Mutating a nanobody against PurS

The target is phosphoribosylformylglycinamidine synthase subunit PurS.

Target sequence: MSTIVVEVMPKAELLDPQGKAVAGALSRIGKGQFSGVRVGKRFELTVDGPIDDATRAAVREIADEILSNSVIEDVVGIHYPDEAGA

Starting nanobody, numbered sequentially rather than by an antibody scheme: QVQLVESGGGLVQPGGSLRLSCAASGFSIDDDAMTWVRQAPGKGPEWIATIFISGRTHYDDSTKGRFTISRDNAKNTLYLQMTSLKPEDTALYYCAKEDGGYFLRSGGGFQYRGPGTQVTVSS

Co-folded model of the target and the binder:
């Protein structure tokens, strides 16, 4: 079994309400040195077979269509940590 | 091993154009967000543009409309086309492999970046 990691972030040019709320909370407890916070998603996909080119193409498709909302988010990384040199 | 090597810099007059290249090896550039960053003497790193895995691009306001980020996945190469160059664009330009999208608004924290190519805009 292998793990595939997909990372998704809100688009940098759009408001991130979760990040803004967290930054506000930090300011209220006296930790206001953090001027910004951005909150994203990390997906860990489990695959029962070898990771071939078809699997890599499927992951890119899933990342765009299922794991992210392309209107408000970007896929910023796809990683294959179980591969040599990953 | 991951390696990035920039080229295409040089001396250019104001209003001129240059195309920078960033040759990548050890990974596929279509699996990561890729970024151009510049650093002028005595200043911190300045983010310029990112191309995301989807092909979507995002630019800093100061270079928007003048600079274009693109990539050629077959050659595993990232490009920055610069036009209408100004003296304030003088800097060391380098590309970076994004590791989780943490590069925006600074050049710090990049796990992998190239040594850079110098761009000098002077009459």
């Amino acid at each position: 079994m292998s793990t595939i990691v997909v990372e998704v972030m809100p688009k940098a040019e759009l408001l991130d309400p979760q990040g803004k709320a967290v930054a506000g909370a930090l300011s209220r407890i006296g930790k206001g040195q953090f001027s910004g916070v951005r909150v994203g998603k990390r997906f860990e996909l489990t695959v029962d077979g070898p990771i071939d080119d078809a699997t890599r193409a499927a992951v890119r498709e899933i990342a765009d269509e299922i794991l992210s909302n392309s209107v408000i988010e970007d896929v910023v990384g796809i990683h294959y940590p179980d591969e040599a040199g990953a | 091993q991951v390696q990035l090597v920039e080229s295409g810099g040089g001396l250019v007059q104001p209003g001129g154009s240059l195309r920078l290249s960033c040759a990548a090896s050890g990974f596929s550039i279509d699996d990561d967000a890729m970024t151009w960053v510049r650093q002028a003497p005595g200043k911190g790193p300045e983010w310029i543009a990112t191309i995301f895995i989807s092909g979507r691009t995002h630019y800093d306001d100061s270079t928007k409309g003048r600079f274009t980020i693109s990539r050629d996945n077959a050659k595993n190469t990232l490009y920055l086309q610069m036009t209408s160059l100004k003296p304030e664009d003088t800097a060391l330009y380098y590309c970076a492999k994004e590791d989780g999208g943490y590069f925006l608004r600074s050049g710090g924290g990049f796990q992998y970046r190239g040594p850079g190519t110098q761009v000098t805009v002077s009459s």

Binding is judged here from modelled interfaces, so structures and outcomes alike are computed, not measured.

The first variant, p.Ile53Leu in CDR2, is predicted to be beneficial and becomes the current lead. Both side chains lie against the target strand from Val75 to Ile78, so leucine may simply fit this nonpolar stretch better. Binder Asp30 also gains a hydrogen bond from its backbone to target Arg60.

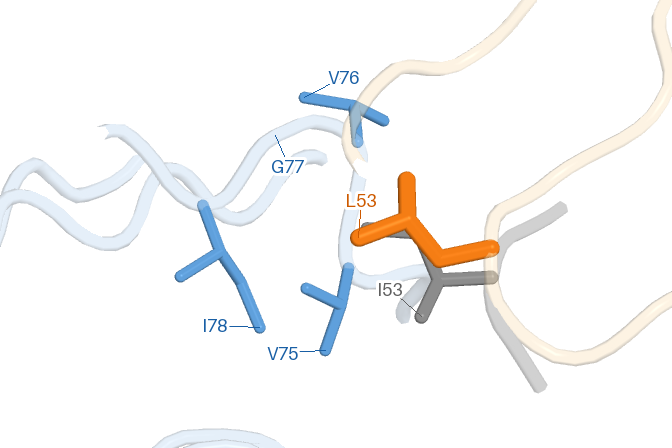
The p.Ile53Leu site, with the old side chain in gray, the new one in orange, and target Val75, Val76, Gly77 and Ile78 in blue. Only one of the repeated predictions is pictured each time, with dashes for its possible hydrogen bonds; the description keeps to bonds found in a majority of the models.

In CDR3, p.Phe103Tyr is predicted to be neutral and is not kept. Phenylalanine touches target Met9 and Arg38, whereas tyrosine rests on target Ala12, apparently an even trade.

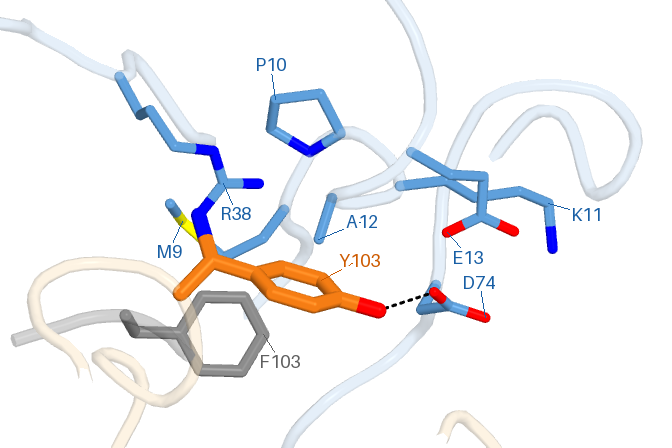
The p.Phe103Tyr site with target Met9, Ala12, Arg38 and their neighbours.

With p.Asp30Glu and p.Asp32Phe together in CDR1, the modelled interaction gets stronger, and both are carried forward. The longer Glu30 keeps the salt bridge to target Arg60 and packs against it, though the backbone hydrogen bond goes. Binder Asp32 only grazes the target, while Phe32 settles against target His79, a reasonable partner for an aromatic ring. Either mutation, or both, could account for the gain.

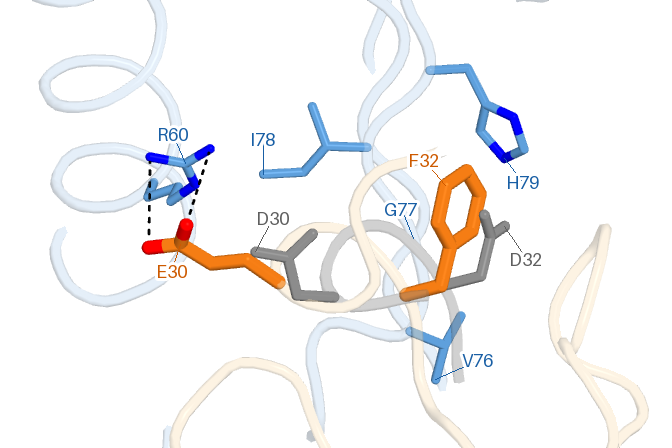
Mutations p.Asp30Glu and p.Asp32Phe with target Arg60 and Val76 through His79.

The mutation p.Ser54Tyr leaves predicted binding about the same, so serine stays. Serine scarcely reaches target Asp64, while tyrosine contacts target Asp64 and Val75 and hydrogen-bonds to the Arg60 backbone. Binder Phe32 also picks up target Gly77. Why these added contacts bring no benefit is unclear.

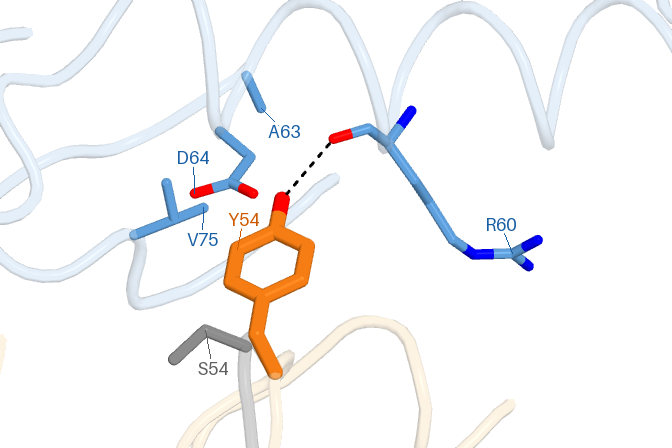
The p.Ser54Tyr site with target Arg60, Ala63, Asp64 and Val75.

For p.Asp31Val, the predicted effect is strongly negative, and the current lead stands. Binder Asp31 forms a salt bridge with target Arg60 and meets target Ile78 through packing and a hydrogen bond between backbones. With valine, the nanobody cannot be placed reliably on the target. Losing the charge is a plausible cause, and valine's branching may also fit poorly.

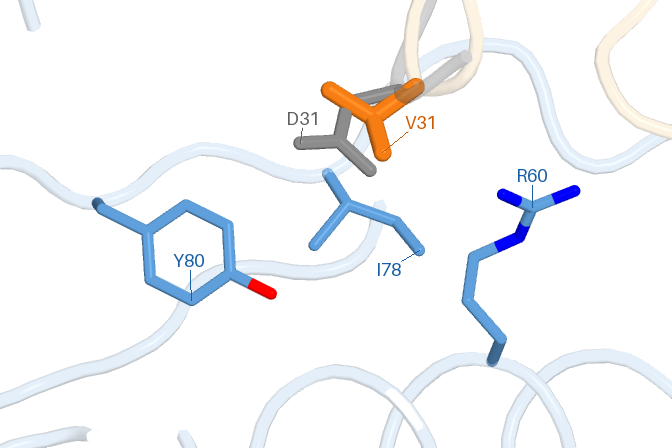
The p.Asp31Val site with target Arg60, Ile78 and Tyr80.

The variant p.Phe103Arg is expected to bind about as well as the current lead and is set aside. In this comparison neither residue holds a consistent target contact, so the new charge seems to have no lasting partner.

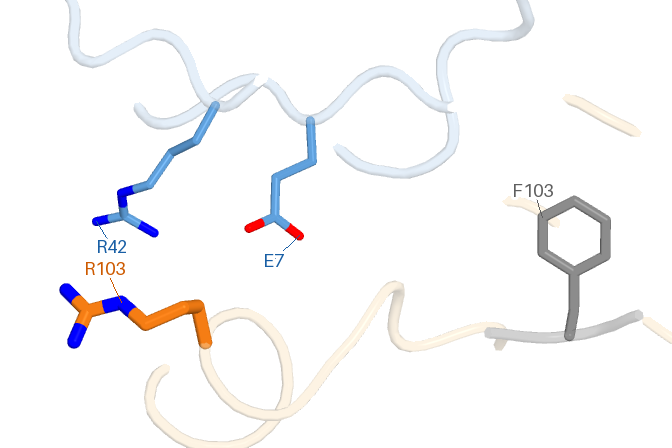
The p.Phe103Arg site with target Glu7 and Arg42, the old binder superimposed on the new pose.

Also in CDR3, p.Glu98Tyr has a positive predicted effect and joins the current lead. Glutamate has no stable partner on the target, whereas tyrosine hydrogen-bonds to target Glu7 and lies against both Glu7 and Val76. A ring bearing a hydroxyl probably suits this mixed acidic and nonpolar patch better than another negative charge does.

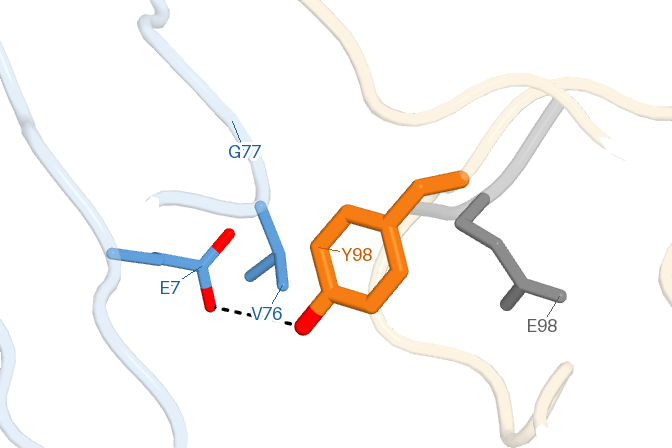
The p.Glu98Tyr site with target Glu7, Val76 and Gly77.

Combining p.His58Gln with p.Phe103Tyr is predicted to be neutral, and the pair is not adopted. At binder position 58, a hydrogen bond to target Glu13 replaces packing on that residue. Position 103 gives up target Val76 and only brushes Ala12.

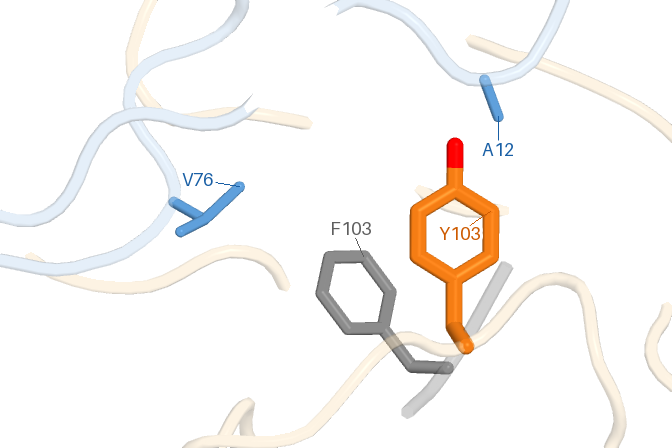
The p.Phe103Tyr site with target Ala12 and Val76.

Combining p.His58Leu with p.Phe103Tyr makes the modelled interaction stronger, and this variant becomes the current lead. Leu58 leans on target Glu13 as histidine does, Tyr103 has no persistent contact, and binder Tyr98 now also reaches target Gly77. This variant differs from the previous one only at position 58, which points to leucine over glutamine. It may sit better on the carbon stem of Glu13, though the contacts do not establish that.

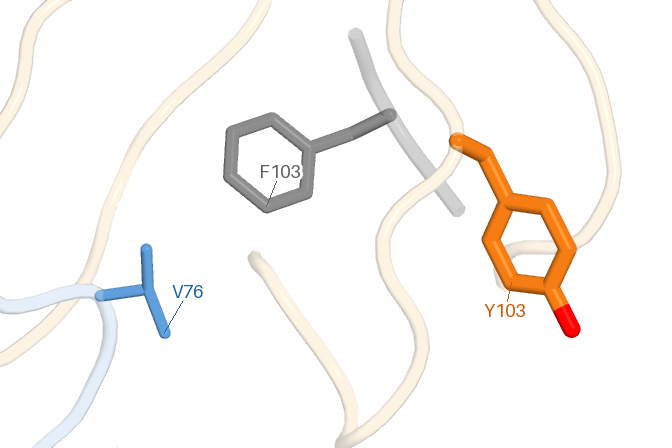
The p.Phe103Tyr site with target Val76.

A variant carrying p.Glu30Asp and p.Ala33Ile is expected to be a much weaker binder and is dropped. Asp30 keeps the contacts with target Arg60, and Ile33 keeps alanine's packing and backbone hydrogen bond with target Val76. Binder Phe52, however, loses its contact with Val76. The bulkier isoleucine may crowd this spot, but the two mutations are not tested separately.

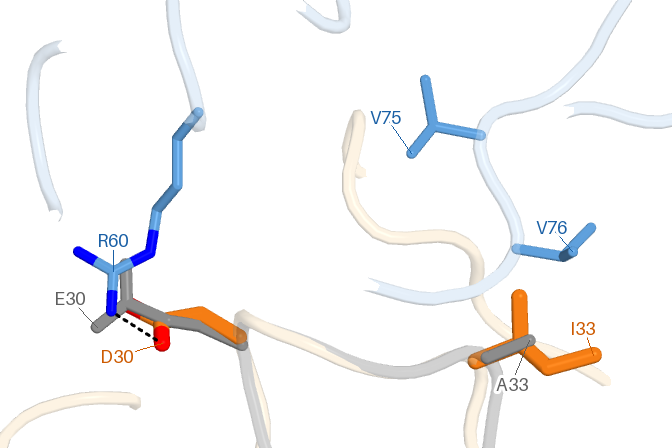
Mutations p.Glu30Asp and p.Ala33Ile with target Arg60, Val75 and Val76.

Reversing a CDR2 charge with p.Arg56Asp is predicted to be highly deleterious, so arginine stays. Arg56 forms salt bridges with target Glu13 and Asp74, despite lying against the positive target Lys11. Aspartate pairs with Lys11 but forfeits those bridges and brings its negative charge near Asp74. The target's acids appear to matter more here than its lysine.

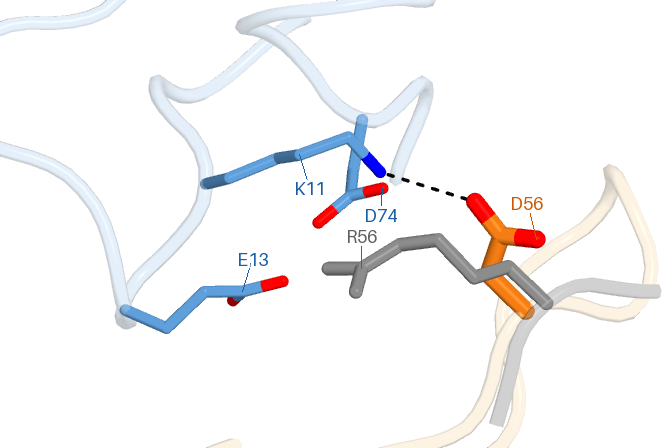
The p.Arg56Asp site with target Lys11, Glu13 and Asp74.

With p.Phe110Tyr, the modelled interaction is essentially unchanged, and the current lead stands. Neither ring engages the target steadily, which probably leaves the added hydroxyl little to do.

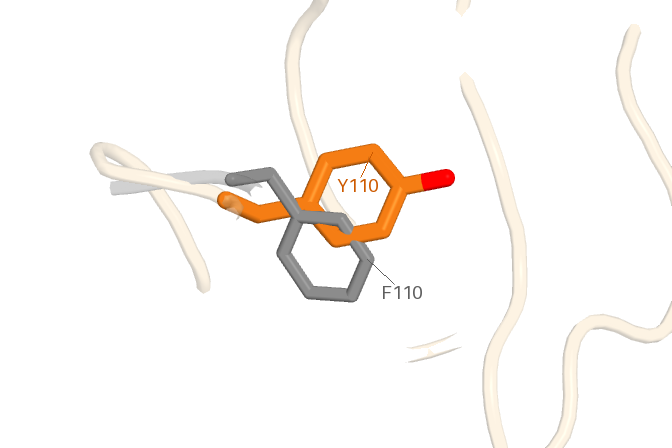
The p.Phe110Tyr site, with no target residue near enough to be drawn.

Together, p.Asp31His, p.Ala33Phe and p.Tyr102Val have a strongly negative predicted effect and are discarded. In the current lead, Asp31 and Ala33 hydrogen-bond to the target strand, Asp31 pairs with target Arg60, and Tyr102 covers target Met9 and Val76. The variant has no trustworthy bound arrangement. Lost charge, crowding and lost aromatic packing are all possible causes, and none can be singled out.

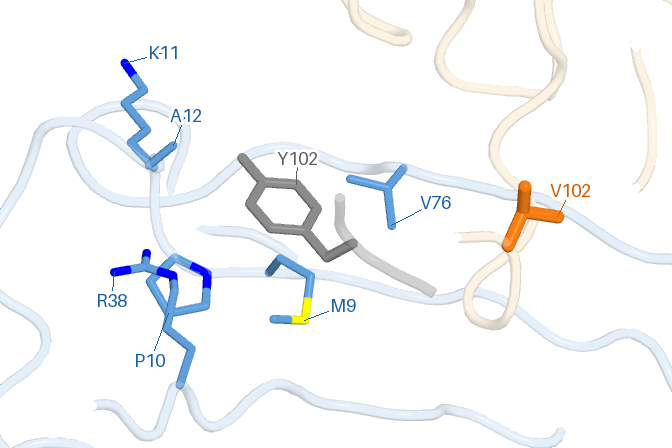
The p.Tyr102Val site with target Met9, Val76 and nearby residues, the variant superimposed on the earlier design's pose.

When p.Phe52Met accompanies p.Tyr98Gln, the modelled interaction gets much weaker, and neither is kept. Met52 still touches target Asp74 but no longer Val76, while Gln98 loses tyrosine's hold on target Glu7, Val76 and Gly77. Each mutation removes a ring from Val76, suggesting that covering it matters, though their shares of the loss are unknown.

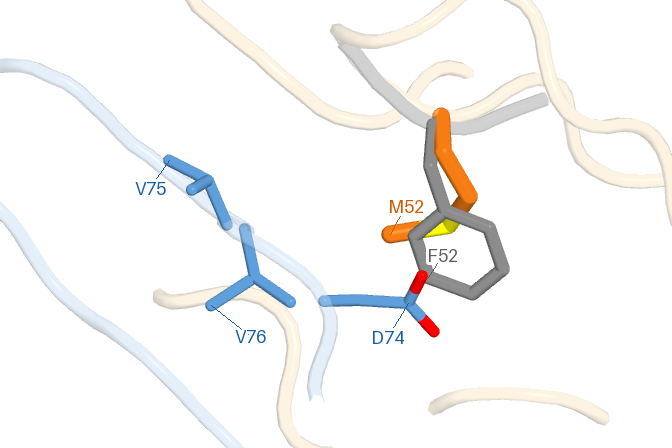
The p.Phe52Met site with target Asp74, Val75 and Val76.

The variant p.Asp31Ser is expected to be a weaker binder, so aspartate remains. Serine preserves the backbone hydrogen bond to target Ile78, but loses the packing there and the salt bridge to target Arg60. Binder Glu30 also stops packing against Arg60. As with valine, the result suggests that the aspartate side chain itself contributes.

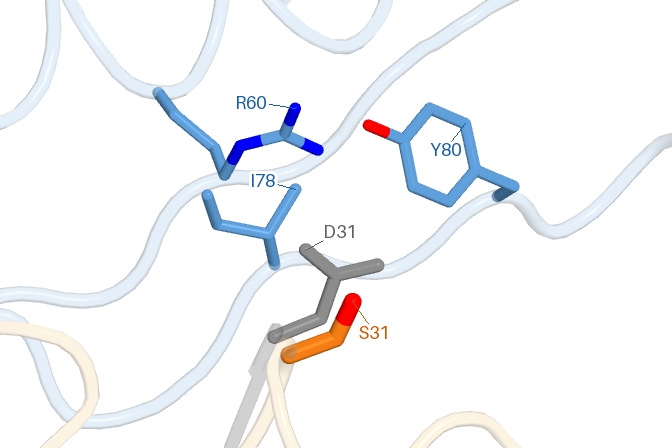
The p.Asp31Ser site with target Arg60, Ile78 and Tyr80.

The pair p.Glu30Ile and p.Leu53Ile is predicted to be neutral and is not carried forward. Ile30 rests on target Arg60 without a salt bridge, and Ile53 adds target Gly77 to the contacts leucine makes in the current lead. The charge at binder position 30 thus seems less important than that at 31, although the two mutations could offset each other.

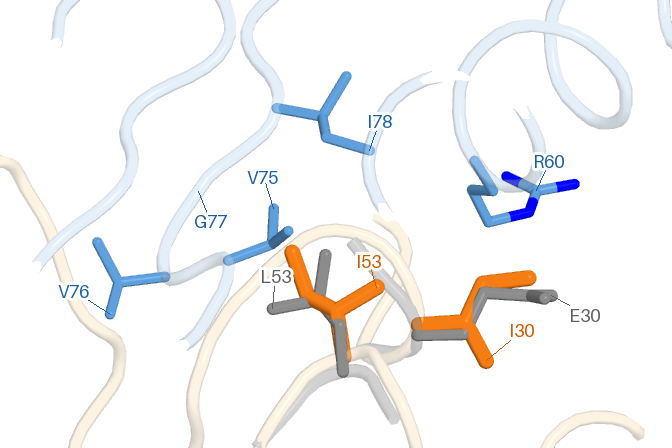
Mutations p.Glu30Ile and p.Leu53Ile with target Arg60 and Val75 through Ile78.

For p.Ile29Val, p.Leu104Val and p.Phe110Tyr together, the predicted effect is positive, and all are kept. Binder positions 29 and 110 lack lasting target contacts before and after, and Val104 largely withdraws from target Ala12. Binder Arg105 now packs against Ala12 and hydrogen-bonds to its backbone, while binder Leu53 regains target Gly77. The smaller Val104 may make room for Arg105, but only p.Phe110Tyr has been tried alone, with a neutral prediction.

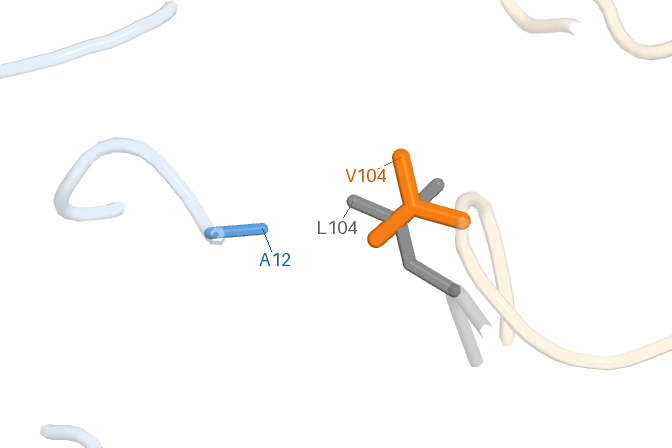
The p.Leu104Val site with target Ala12.

This variant is the best overall. Its interface is confidently modelled, and it is expected to be a much stronger binder than the starting nanobody. It carries p.Ile29Val, p.Asp30Glu, p.Asp32Phe, p.Ile53Leu, p.His58Leu, p.Glu98Tyr, p.Phe103Tyr, p.Leu104Val and p.Phe110Tyr.

Final sequence: QVQLVESGGGLVQPGGSLRLSCAASGFSVEDFAMTWVRQAPGKGPEWIATIFLSGRTLYDDSTKGRFTISRDNAKNTLYLQMTSLKPEDTALYYCAKYDGGYYVRSGGGYQYRGPGTQVTVSS

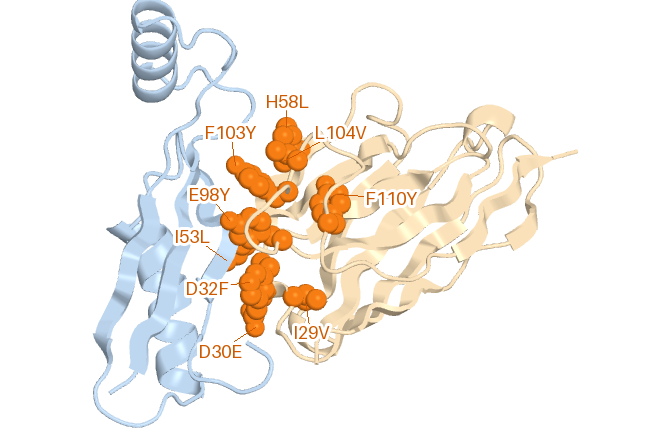
The whole final complex, with the target in pale blue, the binder in pale orange and side chains that differ from the start as orange spheres.

The predictions favor a binder that pairs its backbone with target Ile78 and Val76, through Asp31 and a small Ala33, and surrounds that strand with aromatic or nonpolar side chains: Phe32, Phe52, Leu53 and Tyr98, the last also bonding to target Glu7. They favor matched charges alongside, with binder Asp31 facing target Arg60 and binder Arg56 facing target Glu13 and Asp74. Near the target's Ala12 and Glu13, binder Leu58 is preferred to glutamine, and binder Arg105 may add support.

Binder positions 54, 103 and 110 tolerate the substitutions tried, and the contacts of 103 shift between models, ending on target Met9, Arg38 and Val76. The predictions argue against removing the acid at binder position 31 or reversing the charge at 56. On the less direct evidence of combined mutations, they also disfavor adding bulk at 33 and removing the rings at 52 and 98.